Student: The target is an XRE-family HTH domain transcriptional regulator from Sphingomonadales.

Target sequence: MLQIIGATIRRLREQSGLSQEAFAQAADLDRSFYGRVERGTQNIALTTLCIVASSLKVHPSELLADLTNADISKLKPSRRRQNAAK

Starting minibinder: MSPESKKEKAERLKRKIELLKKMLDFLWYLAENEDISDEAFEFLLEFINEIFKEILEEAEEIEEEEEEEQ

The two are predicted to dock like this:
């Protein structure tokens, strides 16, 4: 789930024309923390989501749009990838 | 009976996400179009944040259960 949210954020940031570093500075977020948010490796609070949305000039619900348009049971890392070591 | 199936958990989680989106849209609508106090806004946002945290936890459980149930 966090990976989908992060991918949505990355897509919108790229559309805005800002680099990852420039965007993190504009949002007053730590660059390393923000990088993890885009990769989906950082647990985030709703306030972080709202800060990012505000800096992207979108409503926070737009950062969740890809979650509701996709099958959550299939959006996880590949089931074969989860079991590849077997 | 056992807990919900993975598909049932995913569908319930999707409904919670849709509810969360609607709550955020409504809160932003109030902030933009109504005279909501800063205190009321912060209270409602914190309430929605608790739901968001539950959603994140449930998603992690579903992802981990798939790895373990194999």
């Amino acid at each position: 789930m966090l990976q989908i949210i992060g991918a949505t954020i990355r897509r919108l940031r790229e559309q805005s024309g800002l680099s990852q570093e420039a965007f993190a500075q504009a949002a007053d977020l730590d660059r390393s923390f923000y990088g993890r948010v885009e990769r989906g490796t950082q647990n985030i609070a709703l306030t972080t989501l709202c800060i990012v949305a505000s800096s992207l000039k979108v409503h926070p619900s737009e950062l969740l749009a890809d979650l509701t348009n996709a099958d959550i049971s299939k959006l996880k890392p590949s089931r074969r990838r989860q079991n590849a070591a077997k | 009976m056992s807990p919900e199936s993975k598909k049932e958990k995913a569908e319930r989680l999707k409904r919670k996400i849709e509810l969360l989106k609607k709550m955020l849209d409504f809160l932003w609508y109030l902030a933009e179009n109504e005279d909501i106090s800063d205190e009321a806004f912060e209270f409602l946002l914190e309430f929605i944040n608790e739901i968001f945290k539950e959603i994140l936890e449930e998603a992690e459980e579903i992802e981990e259960e798939e790895e373990e149930e194999q």

All structures and effects here come from comparing computed predictions, not from measurement.

What happens with K6R, L13D, A59G and E66D in the binder?

Tutor: This variant is predicted to diminish binding. G59 gives up alanine's contact with target M1, and binder E63 loses its hydrogen bond to that residue's backbone. D13 brings a charge against M1, while R6 and D66 make no lasting contact. Glycine may loosen helix 2, but the four effects can't be separated.

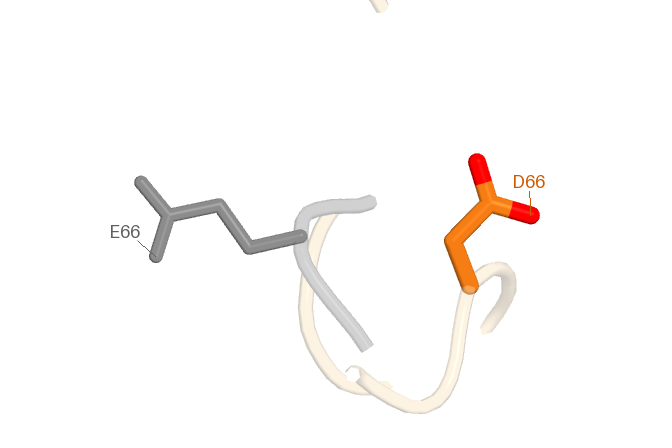
E66D, with the old binder laid onto the new pose and no target residue near enough to draw; close-ups show old side chains gray, new ones orange and target residues blue. These views use one predicted model apiece and draw its polar contacts as dashes; the description keeps to bonds found in a majority of the models.

Student: What about K21M in helix 1 and N49D in helix 2?

Tutor: Predicted binding is about unchanged, so the starting design stays. K21 lies against target S61 and L64 and hydrogen-bonds to T68. Methionine trades that bond for nonpolar contact with T68 and A65, perhaps an even exchange. D49 keeps asparagine's hydrogen bond to the backbone of target L46.

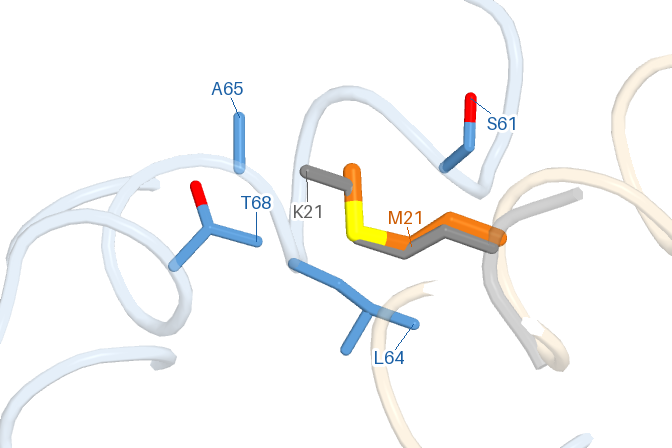
K21M beside target S61, L64, A65 and T68.

Student: And K14F, L24F, E32Q and F52V?

Tutor: They are predicted to diminish binding sharply, and the binder has no reliable placement. In the starting design, K14 hydrogen-bonds to the backbone of target T68, L24 touches L46 and P60, and F52 covers I44, A45 and L46. Losing that bond, crowding position 24 or shrinking position 52 could each contribute.

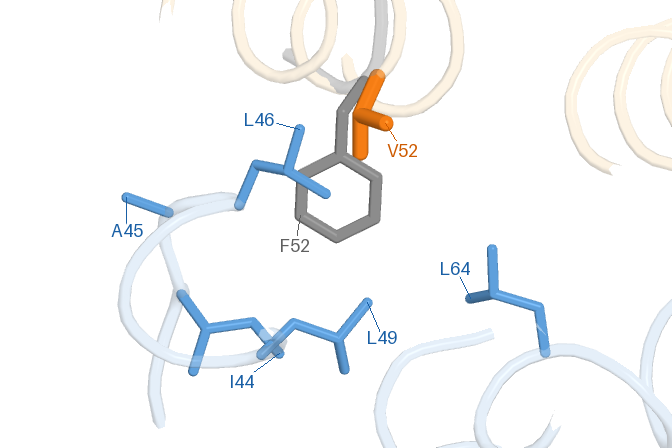
F52V, overlaid on the earlier pose, with target I44, A45, L46, L49 and L64.

Student: How do F52L and E66A fare?

Tutor: The pair is predicted to diminish binding, again leaving the pose uncertain. Binder E66, in the tail, only grazes target S73 and K76, so F52L is the likelier cause. Leucine is hydrophobic, but may cover the target's I44 to L46 stretch less well than a broad ring.

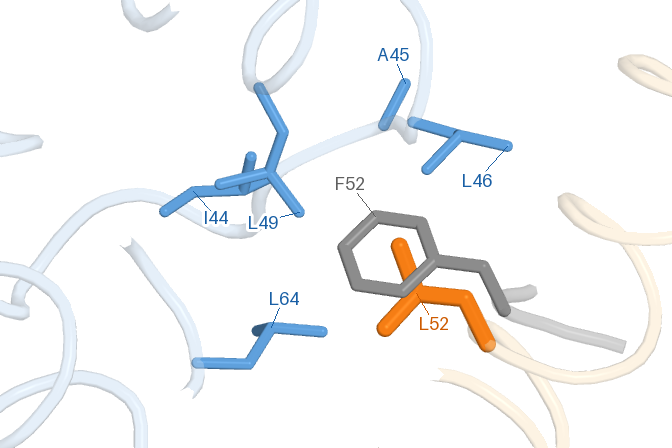
F52L with target I44, A45, L46, L49 and L64.

Student: What do L24I and W28F do in helix 1?

Tutor: They leave predicted binding much the same. Isoleucine keeps leucine's contacts with target L46 and P60. Phenylalanine holds on to target C50 and P60 but loses tryptophan's contact with H59, so the smaller ring seems sufficient. Neither swap is kept.

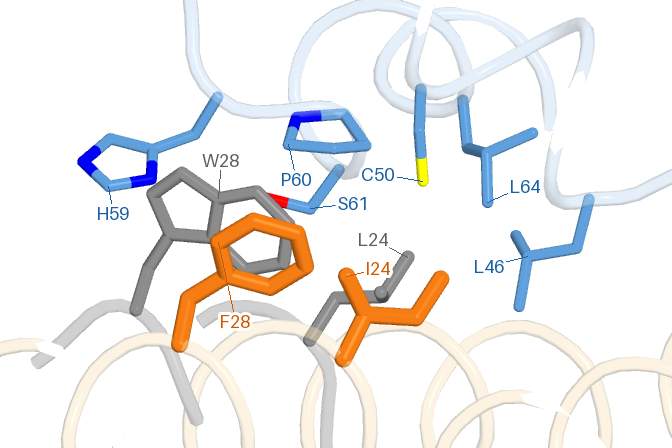
L24I and W28F with target L46, C50, H59, P60, S61 and L64.

Student: What if K21M comes with E42Q and L45F?

Tutor: That is predicted to boost binding, and becomes the best design so far. In helix 2, L45 touches only target L46, whereas F45 also reaches T47 and C50. M21 again spreads over target S61, L64, A65 and T68, and Q42 stays off the interface. Since K21M was part of a neutral pair, the ring's wider coverage is the likeliest reason, though it isn't isolated.

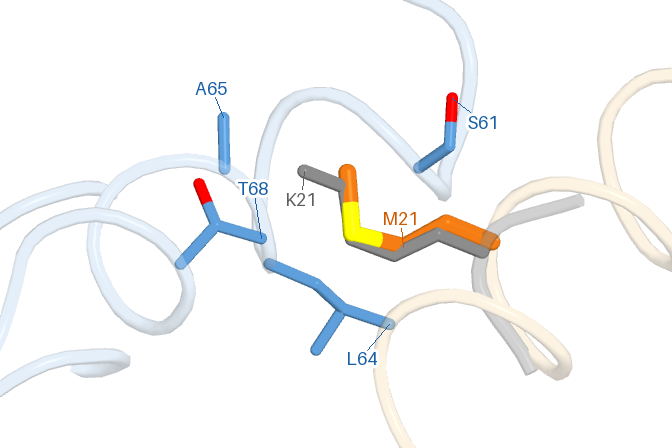
K21M against target S61, L64, A65 and T68.

Student: On that design, what about L24M, W28F and E69L?

Tutor: Little changes in predicted binding, so none is carried forward. Here L24 touches only target L46, and methionine extends to P60 and L64 as well. F28 again loses target H59, and L69 in the tail engages nothing steadily. Gain and loss may cancel.

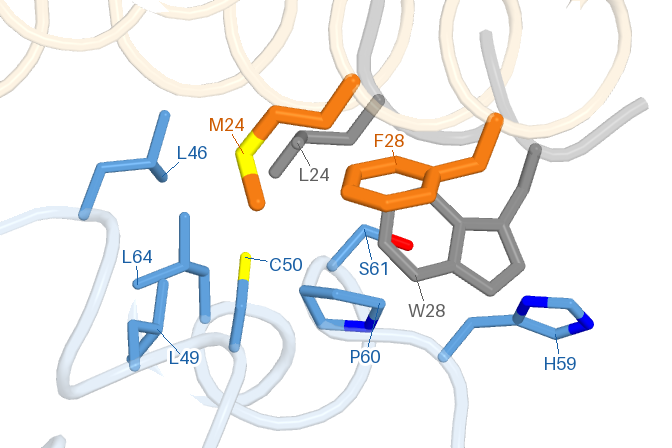
L24M and W28F with target L46, L49, C50, H59, P60, S61 and L64.

Student: And L24M with A59G?

Tutor: Together they are predicted to boost binding, and both are kept. M24 shifts from target L46 to P60, S61 and L64, a surface its flexible chain may follow well. G59 nearly lets go of target M1, as binder I55 and L56 also loosen from it, while binder I17 picks up M1 and F52 reaches target L49. Both swaps have appeared in variants that brought no gain, so the benefit may depend on this joint resettling.

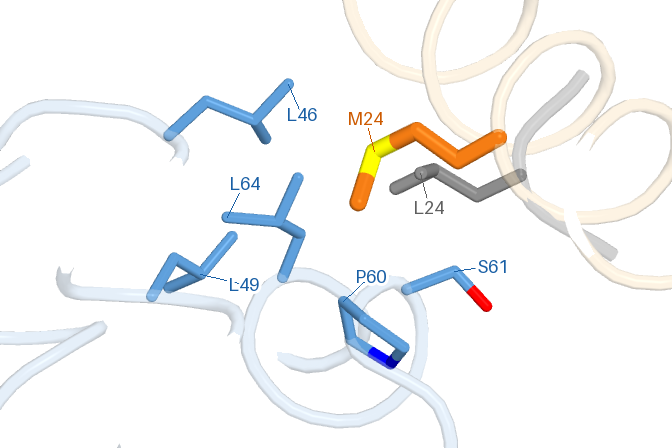
L24M with target L46, L49, P60, S61 and L64.

Student: What comes of D25R, W28F, K53Q and E57D?

Tutor: This set is predicted to boost binding and is now the best design so far. R25 preserves aspartate's hydrogen bond to target S61 and lays its longer chain against H59. F28 touches target C50, P60 and, this time, H59. Where K53 had no stable partner, Q53 hydrogen-bonds to target N43 and the backbone of I44, as suits an amide that both donates and accepts. D57 stays clear. R25 and Q53 plausibly outweigh the losses, which include binder E60's salt bridge to target R79.

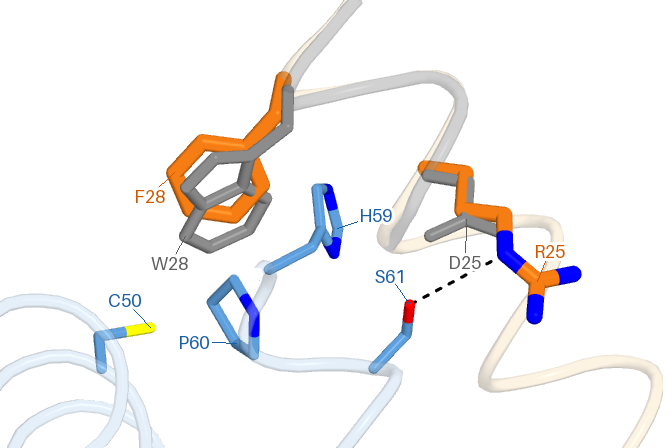
W28F and D25R with target C50, H59, P60 and S61.

Student: How about K6V, E34G and E46D?

Tutor: The variant is predicted to diminish binding. Near the start of helix 1, K6 hydrogen-bonds to the backbone of target S73. Valine still touches S73, but its side chain cannot donate that bond. Binder positions 34 and 46 have no steady partner before or after, which points to K6V, although an effect on the binder's own fold is possible.

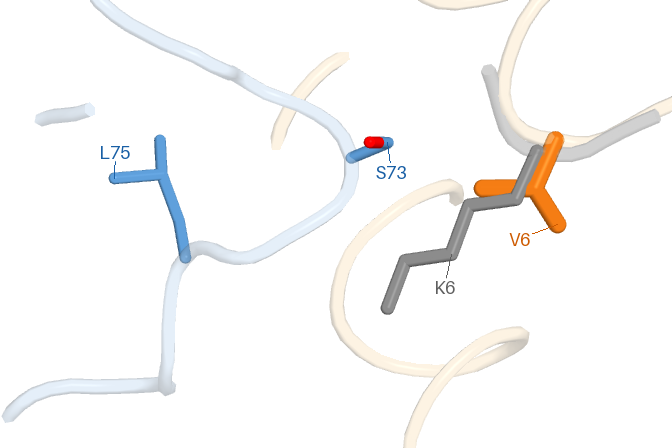
K6V near target S73 and L75.

Student: What about K6Q, L20F and G59N?

Tutor: These are predicted to diminish binding greatly. Q6 loses target S73 altogether. F20 presses on target L46 and L64, where leucine only brushed L64, and N59 meets M1. Meanwhile binder A10, E18 and M21 lose target S73, T68 and A65, respectively. The added bulk may nudge helix 1 out of place, compounding the lost hydrogen bond.

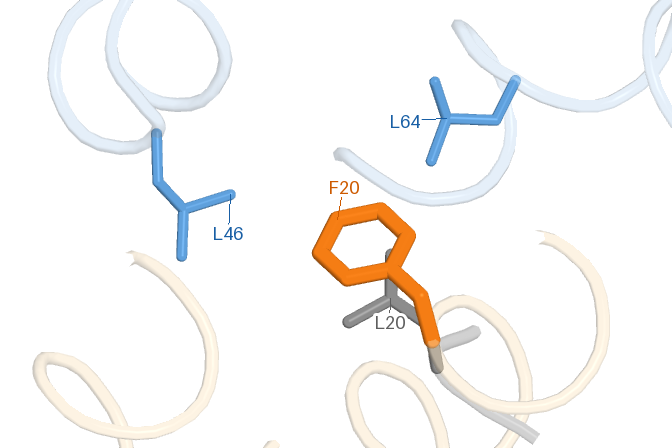
L20F with target L46 and L64.

Student: And L20A, F45R and E67F?

Tutor: They are predicted to diminish binding severely, and the binder shifts position. F45 covered target L46, T47 and C50, but arginine merely skims T47, probably because its charge suits this largely nonpolar patch poorly. A20 hardly reaches target L46, and F67 loses glutamate's faint contacts with S73, K74 and K76. F45R is the main suspect, though alanine may also leave a gap.

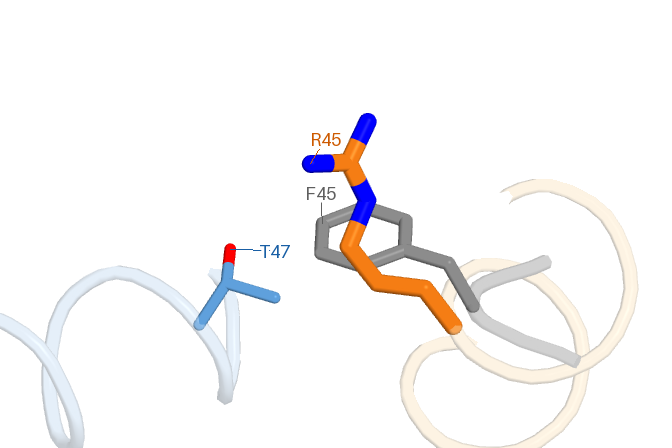
F45R near target T47, with the old binder laid onto the new pose.

Student: What do F28L and E60N give?

Tutor: A variant predicted to diminish binding. L28 retains target H59 but loses C50 and P60, while N60 gives up only a glancing contact with target N83. Tryptophan and phenylalanine both reach C50 and P60, so a flat aromatic face seems to matter there.

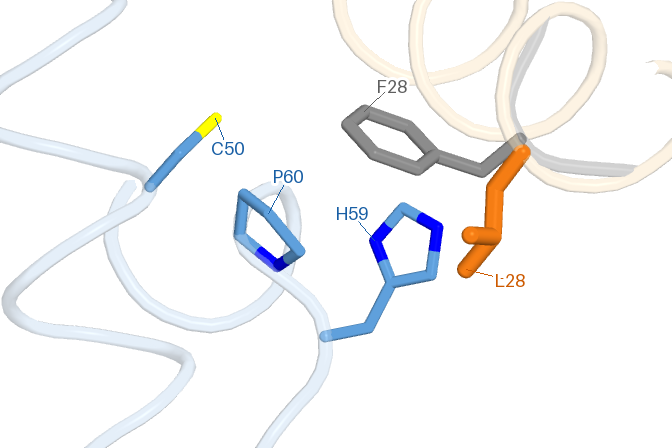
F28L with target C50, H59 and P60.

Student: What about E60D and E63Q, late in helix 2?

Tutor: The pair is predicted to diminish binding strongly. Q63 still lies along target L75, K76 and P77, but loses glutamate's hydrogen bond to the backbone of M1. D60 now touches target P77. A carboxylate may suit the target's amino terminus better than a neutral amide, though these contacts don't fully explain so large a drop.

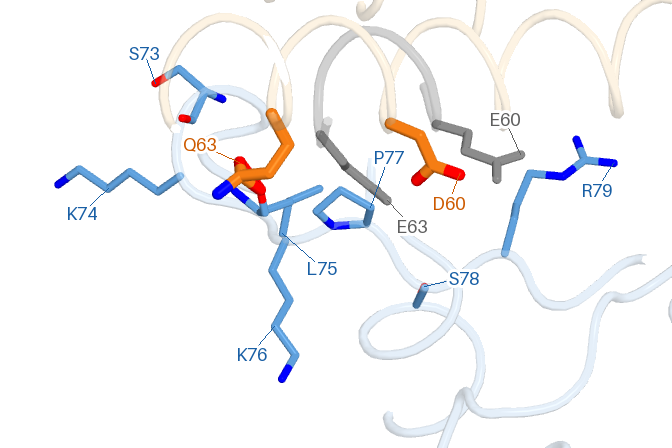
E63Q and E60D with target residues S73 through R79.

Student: And N49D with E64L?

Tutor: Predicted binding holds about steady, and neither is kept. D49 again preserves the hydrogen bond to the backbone of target L46, suggesting that either side chain can supply the accepting oxygen. L64 on the binder rests more firmly against target P77 than glutamate did, with no evident benefit.

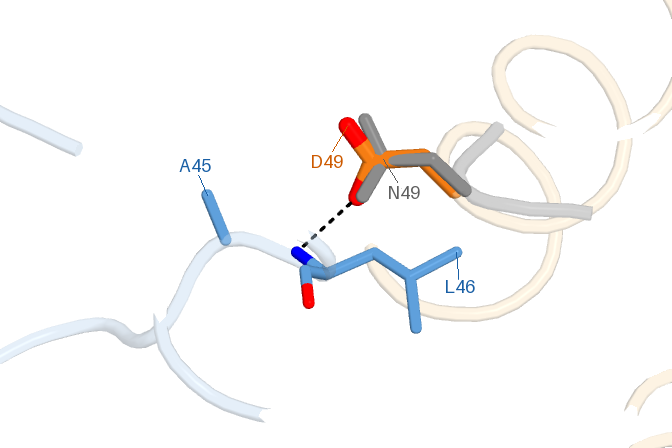
N49D with target A45 and L46.

Student: How do L20E, F28Y and F52K fare?

Tutor: They are predicted to diminish binding drastically, leaving no dependable pose. In the best design so far, F52 sits among target I44, A45, L46, L49 and L64, with binder L20 at the edge of L64. Burying charges there is probably costly. The effect of Y28's added hydroxyl near target C50, H59 and P60 can't be told apart.

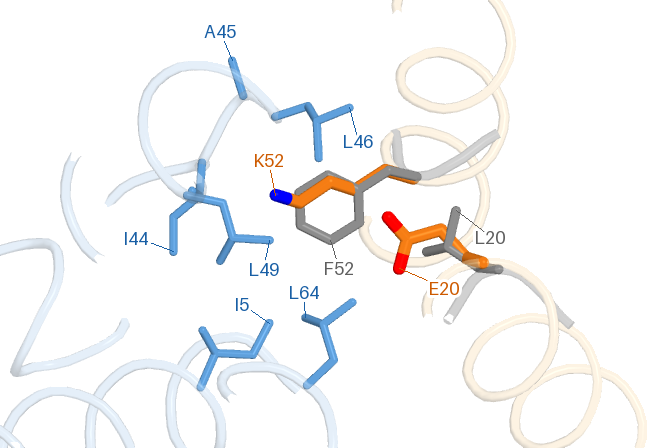
F52K and L20E, overlaid on the earlier pose, with target I5, I44, A45, L46, L49 and L64.

Student: What about K7R, L13V and I55V?

Tutor: Predicted binding hardly moves, so the design stays as it is. V13 keeps leucine's contacts with target M1 and I72. R7 and V55 only graze target S73 and M1, respectively, like the residues they replace. These edge positions seem to tolerate conservative swaps.

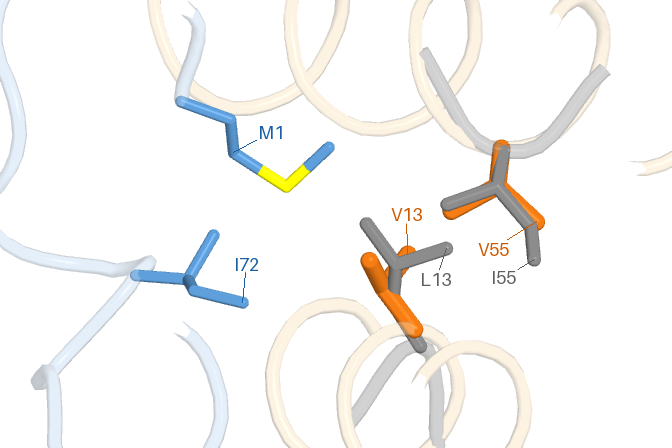
L13V and I55V with target M1 and I72.

Student: And I48V, F52I and I55Y, all in helix 2?

Tutor: This trio is predicted to diminish binding heavily, and the binder's placement becomes uncertain. It shortens a side chain resting on target L46, adds bulk near M1 and removes the ring from the I44 to L46 stretch. Every variant replacing F52 has lost a reliable pose, which implicates that ring, although each carried other swaps.

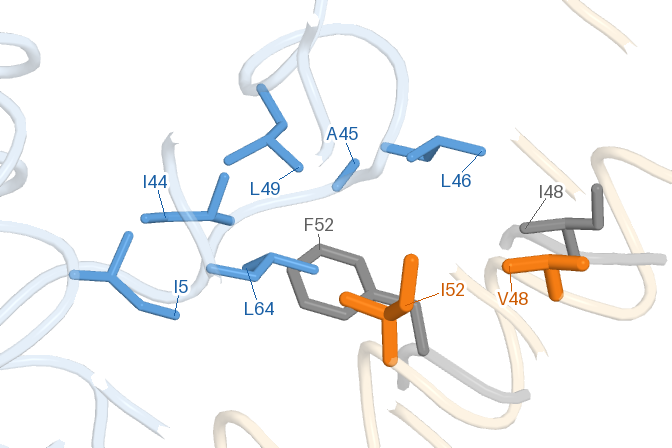
F52I and I48V, overlaid on the earlier pose, with target I5, I44, A45, L46, L49 and L64.

Student: What happens with R25H and L56Y?

Tutor: They are predicted to diminish binding by a wide margin. H25 keeps arginine's contact with target H59 and hydrogen bond to S61. Y56 extends beyond leucine's partner, target L2, to I5, N43 and I44, while binder I17 loses target M1. Crowding is possible, but the contacts don't clearly explain the drop.

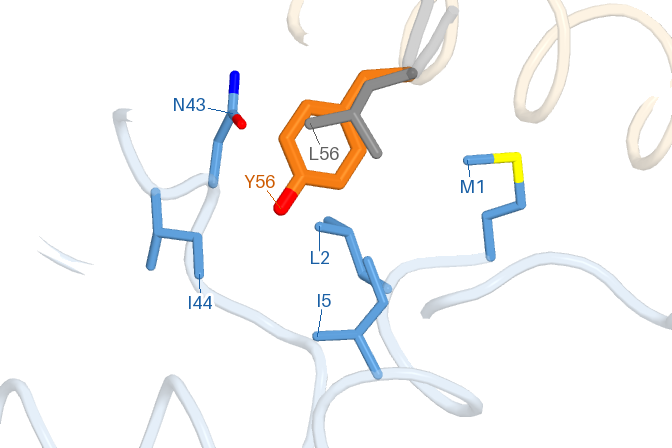
L56Y with target M1, L2, I5, N43 and I44.

Student: Which design is best overall?

Tutor: The one carrying K21M, L24M, D25R, W28F, E42Q, L45F, K53Q, E57D and A59G. It is predicted to bind far better than the start, with a confidently modelled interface.

Final sequence: MSPESKKEKAERLKRKIELLMKMMRFLFYLAENEDISDEAFQFLFEFINEIFQEILDEGEEIEEEEEEEQ

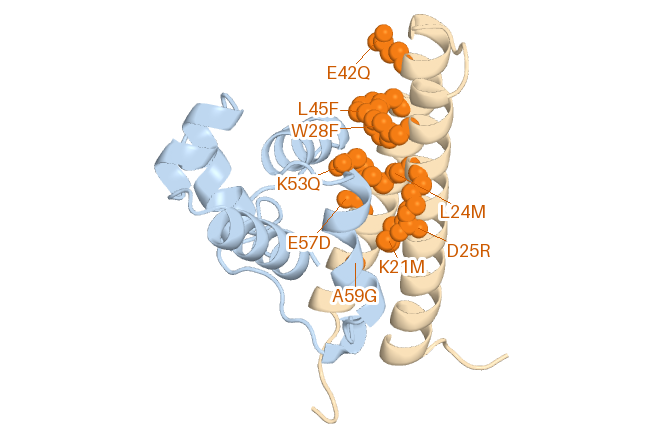
The whole final complex, with the target pale blue, the binder pale orange and side chains that differ from the start as orange spheres.

Student: So what does this target want from a binder?

Tutor: The predictions favor a hydrophobic center built on aromatic rings: binder F52 over target I44, A45, L46, L49 and L64, F45 over L46, T47 and C50, and phenylalanine or tryptophan at 28 over C50, H59 and P60. Flexible methionines at binder positions 21 and 24 suit the target surface from P60 to A65.

Around that center, they favor hydrogen bonds, many to the target's backbone: binder K6 to S73, K14 to T68, N49 or D49 to L46, Q53 to N43 and I44, E63 to M1, and R25 to S61.

They disfavor charges at binder positions 20, 45 and 52, replacing the rings at 28 and 52 with aliphatic side chains, bulky aromatics at 20 and 56, and giving up the bonds from K6 or E63. Because the swaps came in groups, each of these preferences is an inference.